Researcher: Charged and polar side chains on a protein's surface are already well served by water, so a binder has to offer them partners worth the exchange. That is the problem posed by our target, a DUF2171 domain-containing protein from Deinococcus. The binder is a nanobody, numbered sequentially along its chain.

The target sequence is: MSNQEMRAMEQTLGTELRAKIVEHLPIKDLDGEHVGTVDRLEGDQIRLTKTEAMEGKDHSLKLSDVRSVDDLGVYLSKRQSELHF

The starting nanobody is: QVKLQESGGGLVQPGESLTLSCAVSVRVSSLIFVGWYRQAPGKQREMVASIQSTGLIIYLDSVKGRFTVSRDNTKNTVKLQMNSLKPEDTAIYYCNALSRSGRDHYDYWGQGTQVTVSS

In silico complex, binder last:
Amino acid sequence: MSNQEMRAMEQTLGTELRAKIVEHLPIKDLDGEHVGTVDRLEGDQIRLTKTEAMEGKDHSLKLSDVRSVDDLGVYLSKRQSELHF
Amino acid sequence: QVKLQESGGGLVQPGESLTLSCAVSVRVSSLIFVGWYRQAPGKQREMVASIQSTGLIIYLDSVKGRFTVSRDNTKNTVKLQMNSLKPEDTAIYYCNALSRSGRDHYDYWGQGTQVTVSS
């Protein structure tokens, strides 16, 4: 498989992944713990919904930390303790 | 500010039914998402059933055909009808809702109601 074929495959998978990241999906860390809920995708950042006790900080996750997405959730490749909010 | 309160949990035998209800402090029609999650001891919290403002309904595969989610905009409630209950349905069930304010969505959770299906 050529390097060009590898890059095209990776871009296609990235496009399909982005299309599945929709509002309201729960986000699970590597251990399956609930991290938050998708608000929207902005560039390479996934913005999370806010809670009542927000202290002026926006929470977001890198798209590169997403391992997979289905109709039931967004599954991260890292544990919540490895995420910096 | 949205407040959610679950009710209707309890102890039942396998094969029996329960109806969970979630009282919502705002008009249910103003929410972008309402849904039910559950969490059994030692297990991950998982989405069980959901309704978007568009009416799209999604179920966890293991409850399809047994559970039905609905909303009553007049009574400002969301319901989960659980039929043919199994021991593996034992969990705390949580009501969840999203509202929009400006560009952002705000997330709200109830306190939960216990459902126990005897083994």
């Amino acid at each position: 498989m050529s390097n060009q074929e590898m890059r095209a495959m990776e871009q296609t998978l990235g496009t399909e992944l982005r299309a599945k990241i929709v509002e309201h999906l729960p986000i699970k860390d590597l251990d399956g713990e609930h991290v938050g809920t998708v608000d929207r995708l902005e560039g390479d950042q996934i913005r999370l919904t806010k809670t009542e006790a927000m202290e002026g900080k926006d929470h977001s996750l890198k798209l590169s930390d997403v391992r997979s997405v289905d109709d039931l959730g967004v599954y991260l490749s890292k544990r919540q303790s490895e995420l910096h909010f | 500010q949205v407040k959610l309160q679950e009710s209707g949990g309890g102890l039942v035998q396998p094969g029996e039914s329960l109806t969970l209800s979630c009282a919502v402090s705002v008009r249910v029609s103003s929410l972008i998402f309402v849904g039910w999650y559950r969490q059994a001891p030692g297990k991950q919290r998982e989405m069980v059933a959901s309704i978007q403002s568009t009416g799209l309904i999604i179920y966890l595969d293991s409850v399809k055909g047994r559970f039905t989610v609905s909303r009553d905009n007049t009574k400002n409630t969301v319901k989960l009808q659980m039929n043919s209950l199994k021991p593996e349905d034992t969990a705390i069930y949580y009501c969840n809702a999203l509202s929009r304010s400006g560009r952002d969505h705000y997330d709200y959770w109830g306190q939960g109601t216990q459902v126990t299906v005897s083994s």

Modeller: All structures and binding effects here are computed, and none has been tested by experiment. The starting nanobody is our baseline, and it has no reliable modelled position on the target.

Researcher: Is the variant with Arg103Gly and His105Tyr, both in the nanobody's CDR3 loop, a better binder than the baseline?

Modeller: No, it is predicted to be poorer. It gives up a positive charge and adds backbone freedom, but neither version docks convincingly, so I cannot point to a lost contact.

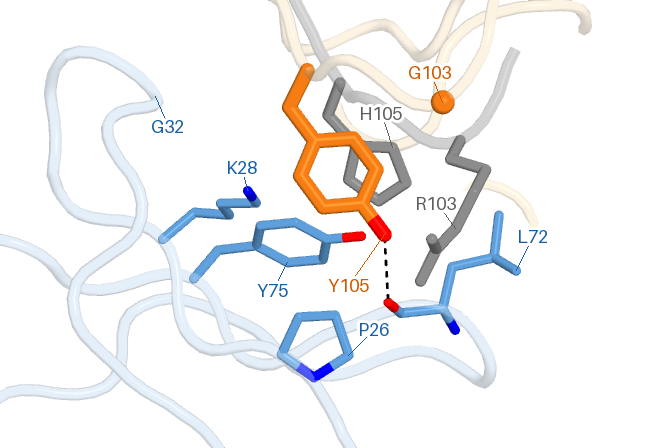
Arg103Gly and His105Tyr near target Pro26, Lys28, Gly32, Leu72 and Tyr75, with the old binder overlaid on the new pose, old side chains gray, new ones orange and target residues blue. Each close-up shows one of several predicted models, with close polar atoms joined by dashes; some don't hold up in repeat predictions, and the text doesn't count them.

Researcher: Do Asp104Ser and Asp107Ala, also in CDR3, tend to improve or spoil binding?

Modeller: They tend to spoil it in the predictions. Two negative charges leave the loop, and the nanobody still finds no definite position.

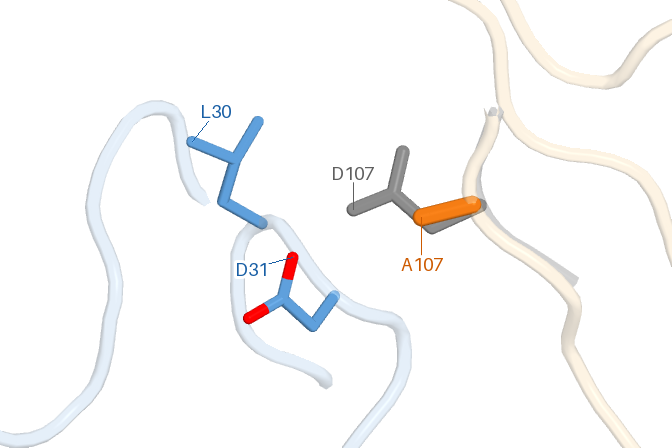
Asp107Ala near target Leu30 and Asp31, with the old binder overlaid on the new pose.

Researcher: Suppose CDR3 carries Leu98Glu and Tyr106His. Does the nanobody become a poorer binder?

Modeller: Yes, a poorer one is expected. Both replacements make the loop more polar, but with the placement uncertain, no contacts explain the result.

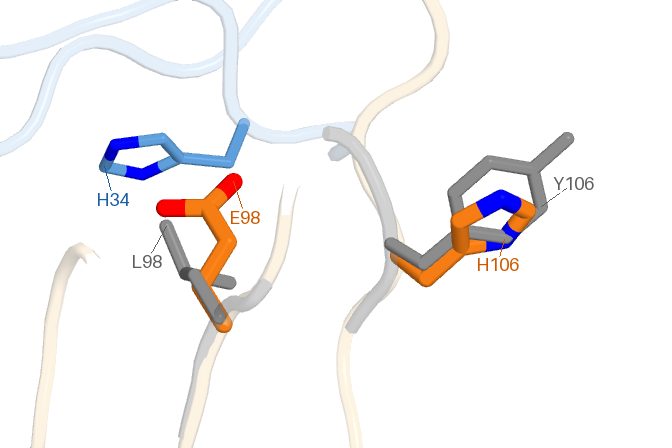
Leu98Glu and Tyr106His near target His34, with the old binder overlaid on the new pose.

Researcher: Is the version with Phe33Met in CDR1 and Tyr106Gly in CDR3 a better binder?

Modeller: No, its computed binding is weaker. Two aromatic rings give way to a flexible chain and a bare backbone, and no dependable interface emerges.

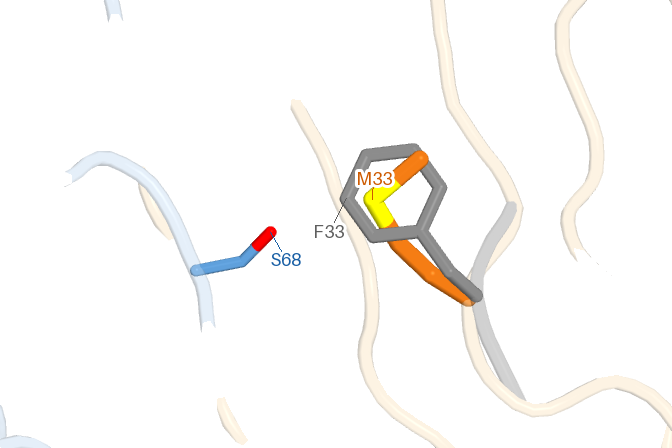
Phe33Met near target Ser68, with the old binder overlaid on the new pose.

Researcher: Does pairing Ile58Pro in CDR2 with Asp104Ser help or hurt?

Modeller: It is predicted to hurt. Proline restricts the backbone and serine removes a charge, but without a trustworthy complex I cannot separate their effects.

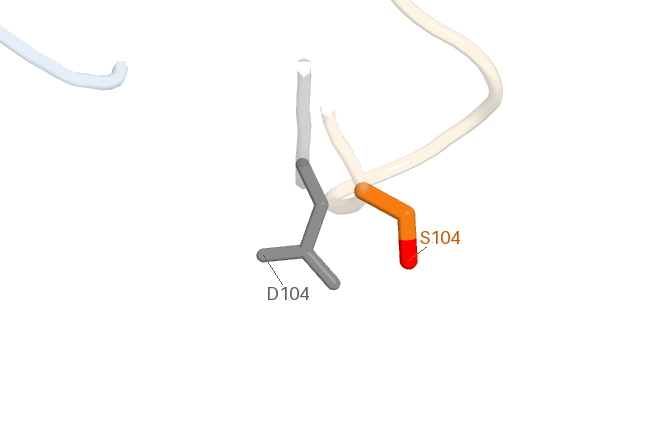
Asp104Ser, with the old binder overlaid on the new pose and no target residue close enough to draw.

Researcher: Suppose Phe33Thr and Asp104Phe are present. Does binding weaken?

Modeller: Yes, according to the model. In effect a ring moves from CDR1 to CDR3, and the docking stays unresolved.

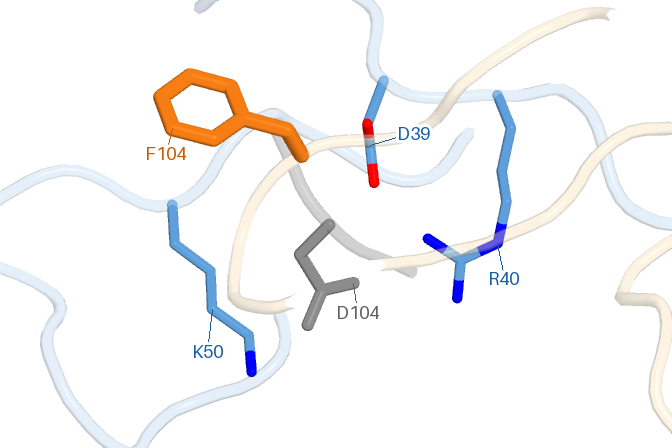
Asp104Phe with target Asp39, Arg40 and Lys50.

Researcher: Does the variant with Ile32Val in CDR1 and Ile58Tyr in CDR2 beat the baseline?

Modeller: No, it is a poorer predicted binder. One side chain shrinks and the other becomes aromatic, without giving the nanobody a clear place to sit.

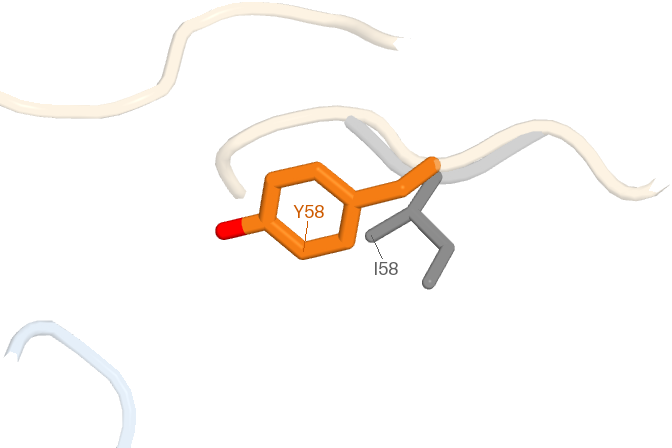
Ile58Tyr, with the old binder overlaid on the new pose and no target residue within drawing range.

Researcher: Do Arg103Phe and Tyr108Met in CDR3 improve binding or spoil it?

Modeller: They are expected to spoil it. The loop becomes more hydrophobic, yet there are still no reliable contacts to interpret. The starting nanobody remains the baseline.

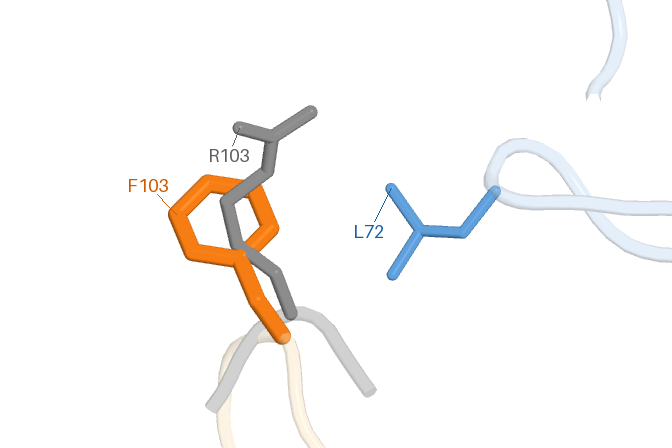
Arg103Phe near target Leu72, with the old binder overlaid on the new pose.

Researcher: Suppose CDR3 has Tyr106Trp and Asp107Glu. Is that a poorer binder?

Modeller: No, it is predicted to be a far better one, and a defined complex now appears. The nanobody's Trp106 lies against target Lys50, Thr51, Glu52 and Gly56, all in a loop. Its Glu107 packs against and hydrogen-bonds to target Thr37 and Thr49, and makes a backbone-to-backbone hydrogen bond with Lys50.

Tryptophan's broad ring probably suits the flat peptide groups and side-chain carbons of that loop, while glutamate's extra methylene may bring its carboxylate within reach of both threonines. The replacements arrive together, so neither gets sole credit. Both go into the new baseline.

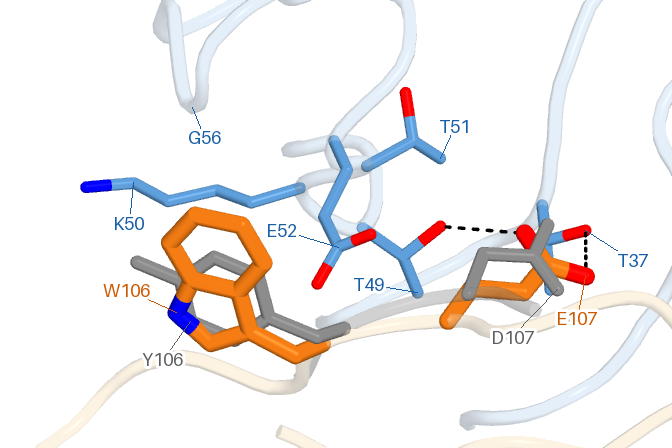
Tyr106Trp and Asp107Glu with target Thr37, Thr49, Lys50, Thr51, Glu52 and Gly56.

Researcher: Is adding Ile32Val and Asp104Tyr an improvement on that baseline?

Modeller: No, predicted binding is far poorer, and the defined complex is lost. The nanobody's Ile32 only grazes target Glu23. Its Asp104, though close to the target's acidic Asp39 and Asp58, forms salt bridges with Arg40 and Lys50. Neutral tyrosine cannot supply those bridges, which makes it the likelier cause, although this pair does not isolate it.

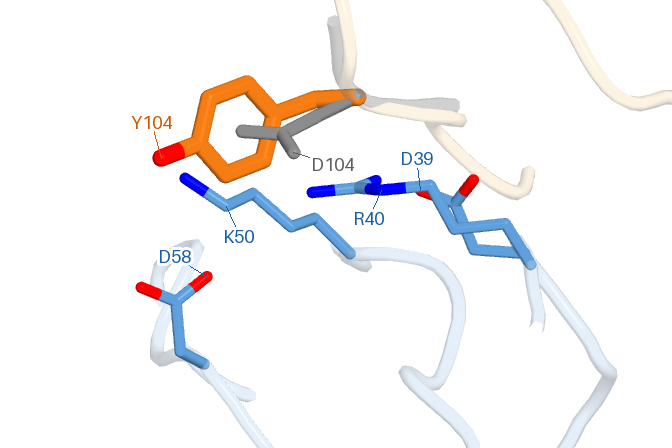
Asp104Tyr with target Asp39, Arg40, Lys50 and Asp58, the variant overlaid on the earlier design's pose.

Researcher: Do the CDR2 replacements Gln52Tyr and Ile58Arg strengthen or weaken binding?

Modeller: They weaken it greatly in the model. Tyrosine keeps glutamine's hydrogen bond and packing with target His24. Isoleucine brushes target Asp71 and Leu72, whereas arginine brushes only Asp71. In the nanobody's framework, Gln44 loses its hydrogen bond and packing with target Glu33. The larger side chains may shift the fit, but these modest changes hardly explain so large a drop.

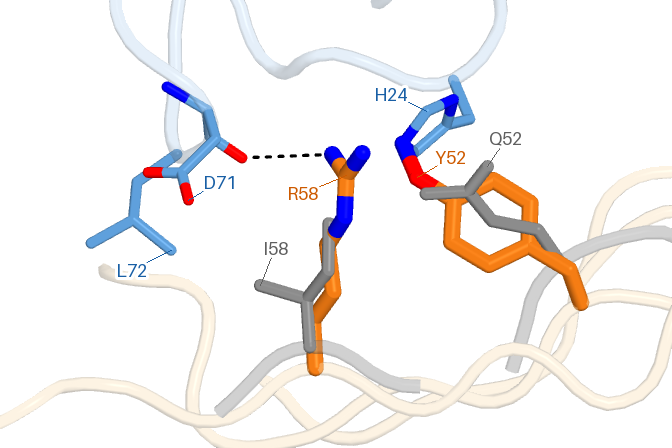
Gln52Tyr and Ile58Arg with target His24, Asp71 and Leu72.

Researcher: Suppose we have Phe33Met with Ile58Val. Does binding suffer?

Modeller: Yes, it is expected to. Methionine rests on target His24 as phenylalanine does, and valine keeps isoleucine's faint contact with target Asp71 and Leu72. The nanobody's Tyr37 gains packing with target His34, while its Glu107 loses packing with target Thr49. The contacts give no clear reason for the decline.

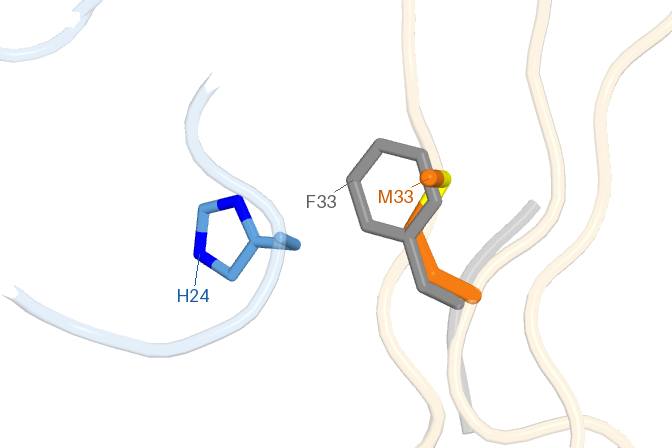
Phe33Met with target His24.

Researcher: Is the Leu98Gly and Arg103Leu variant the better binder?

Modeller: No, it is computed to be poorer. Glycine gives up leucine's packing against target His24 and Thr49. Leucine at 103 keeps the backbone hydrogen bond to target Arg40, but loses arginine's packing there and its salt bridge with target Glu42. Those losses seem to outweigh both the relief of repulsion with Arg40 and new packing by the nanobody's Tyr37 and Glu107 on target His34 and Thr51, respectively.

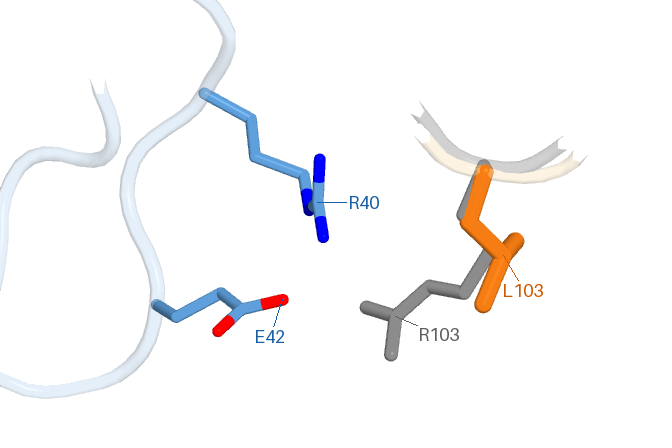
Arg103Leu with target Arg40 and Glu42.

Researcher: Do His105Arg and Glu107Asp tend to improve or spoil binding?

Modeller: They spoil predicted binding badly, leaving no reliable complex. In the baseline, the nanobody's His105 touches target Glu23 and Asp39, and its backbone hydrogen-bonds to Asp39 and Lys50. Arginine might suit those acids in charge yet be too long for the space. Aspartate keeps the charge at 107 but may fall short of target Thr37 and Thr49. Either could be responsible.

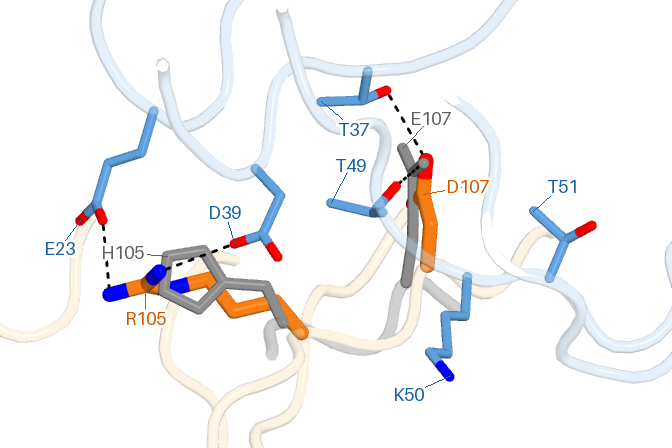
His105Arg and Glu107Asp with target Glu23, Thr37, Asp39, Thr49, Lys50 and Thr51.

Researcher: Suppose Ser53His in CDR2 accompanies Arg103Tyr. Is the binder poorer?

Modeller: Yes, the model has it poorer. Serine's light touch on target Glu23 disappears. Tyrosine, like leucine before it, keeps the backbone bond to target Arg40 but cannot form the salt bridge with Glu42. The nanobody's Tyr108 gains packing against target Glu52, apparently too little to compensate. The shared loss suggests that a positive charge at 103 is useful.

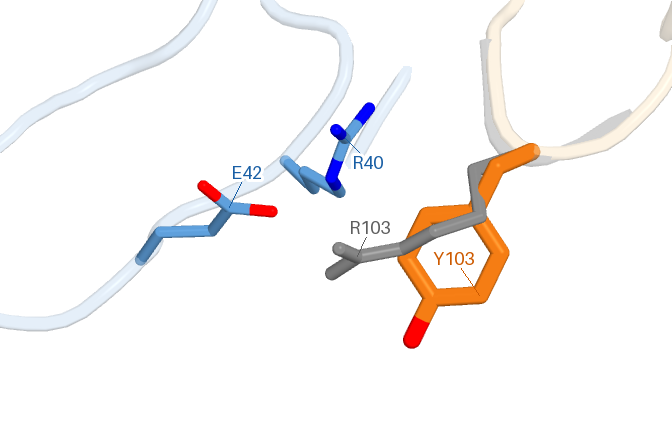
Arg103Tyr with target Arg40 and Glu42.

Researcher: Does the version with Phe33Asn and His105Asn bind better than the baseline?

Modeller: Yes, it is the better binder in the predictions. Asn33 still packs against target His24, so that contact needs no ring. Asn105 keeps histidine's backbone bonds to target Asp39 and Lys50 and its packing on Asp39, and now hydrogen-bonds to Glu23 where histidine only rested against it. A compact amide donating to a carboxylate plausibly helps, though Asn33 may contribute too.

Elsewhere, the nanobody's Tyr108 gains packing with target Glu52, its Gln44 loses the hydrogen bond to target Glu33, and its Leu98 loses packing with target Thr49. Both asparagines join the baseline.

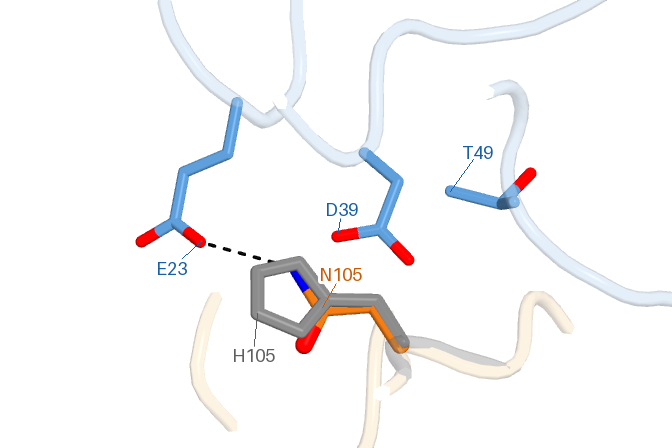
His105Asn with target Glu23, Asp39 and Thr49.

Researcher: From there, do Arg103Tyr and Glu107Tyr improve or spoil binding?

Modeller: They are predicted to spoil it severely, and the docking becomes uncertain. The pair removes the arginine that bridges to target Glu42 and the glutamate that bonds to target Thr37 and Thr49. Arg103Tyr left the complex standing earlier, so I suspect the bulky ring at 107, although the baseline has changed since.

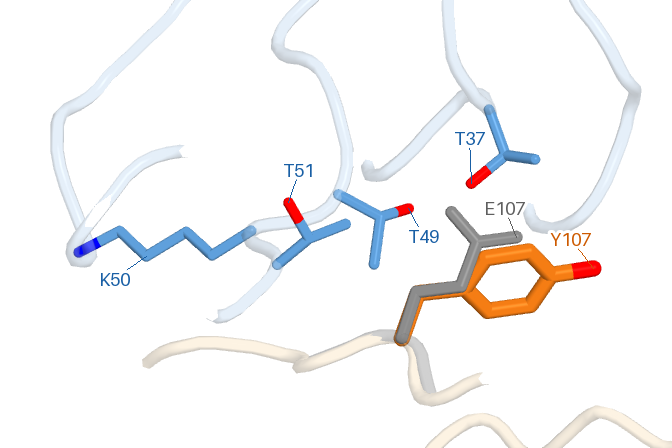
Glu107Tyr with target Thr37, Thr49, Lys50 and Thr51.

Researcher: Suppose Glu107Tyr comes with Arg103Asp instead. Is that poorer than the baseline?

Modeller: Yes, far poorer by prediction, again without a settled position. Aspartate could attract target Arg40, but it could also repel Glu42, the arginine's partner. Whatever it offers does not make up for tyrosine replacing the carboxylate at 107.

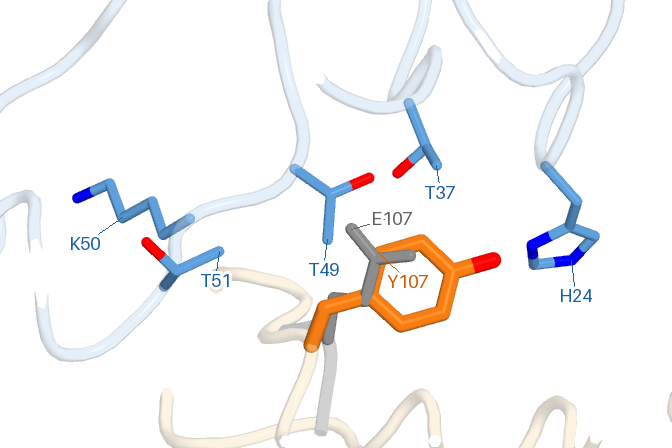
Glu107Tyr with target His24, Thr37, Thr49, Lys50 and Thr51.

Researcher: Is the variant with Asp104Ser and Glu107Met a better binder?

Modeller: No, it is expected to be much poorer, and it has no dependable placement. Serine lacks the charge for salt bridges with target Arg40 and Lys50. Methionine has roughly glutamate's reach but is a weak hydrogen-bond acceptor for the target's threonines. With both acids gone, I cannot apportion the loss.

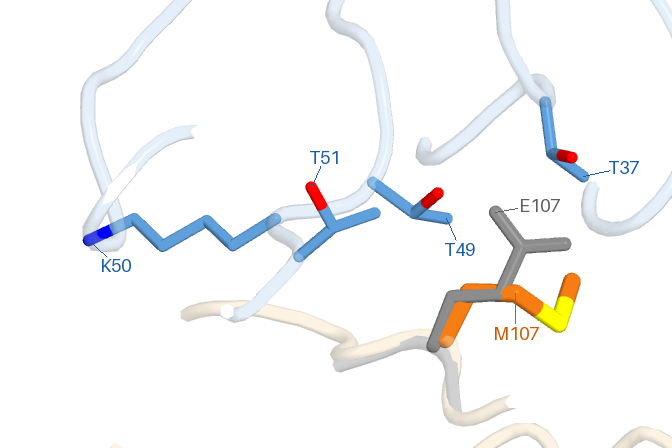
Glu107Met with target Thr37, Thr49, Lys50 and Thr51.

Researcher: Which design comes out best overall?

Modeller: The one carrying Phe33Asn, His105Asn, Tyr106Trp and Asp107Glu. It is predicted to bind far better than the starting nanobody, with moderate confidence in the modelled interface.

Its sequence is: QVKLQESGGGLVQPGESLTLSCAVSVRVSSLINVGWYRQAPGKQREMVASIQSTGLIIYLDSVKGRFTVSRDNTKNTVKLQMNSLKPEDTAIYYCNALSRSGRDNWEYWGQGTQVTVSS

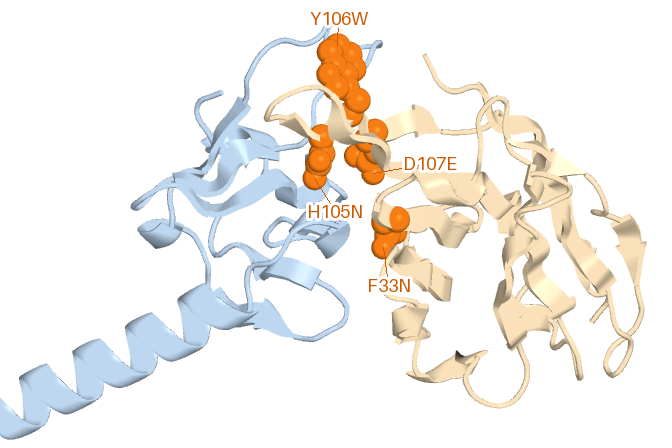
The whole final complex, with the target pale blue, the binder pale orange and side chains that differ from the start as orange spheres.

Researcher: What does this target want from a binder?

Modeller: The predictions favor a CDR3 that pairs its backbone with target Lys50 and matches the surrounding mixed charges individually. That means arginine at 103 for target Glu42, aspartate at 104 for Arg40 and Lys50, and a compact hydrogen-bond donor at 105 for Glu23. It also means tryptophan at 106 against the target loop from Lys50 to Gly56, and glutamate at 107 for Thr37 and Thr49.

Around that core, the nanobody's Arg100 forms a salt bridge with target Glu23, and its Asn33, Gln52 and Leu98 gather on target His24. Framework residues Tyr37 and Met47 add packing on target Pro26, while Gln44 rests on target Gly32 and Glu33.

The predictions argue against removing the charges at 103 or 104, putting a shorter or neutral side chain at 107, or enlarging 52 and 58 together. Since every variant carries paired replacements, these preferences for single positions remain inferences.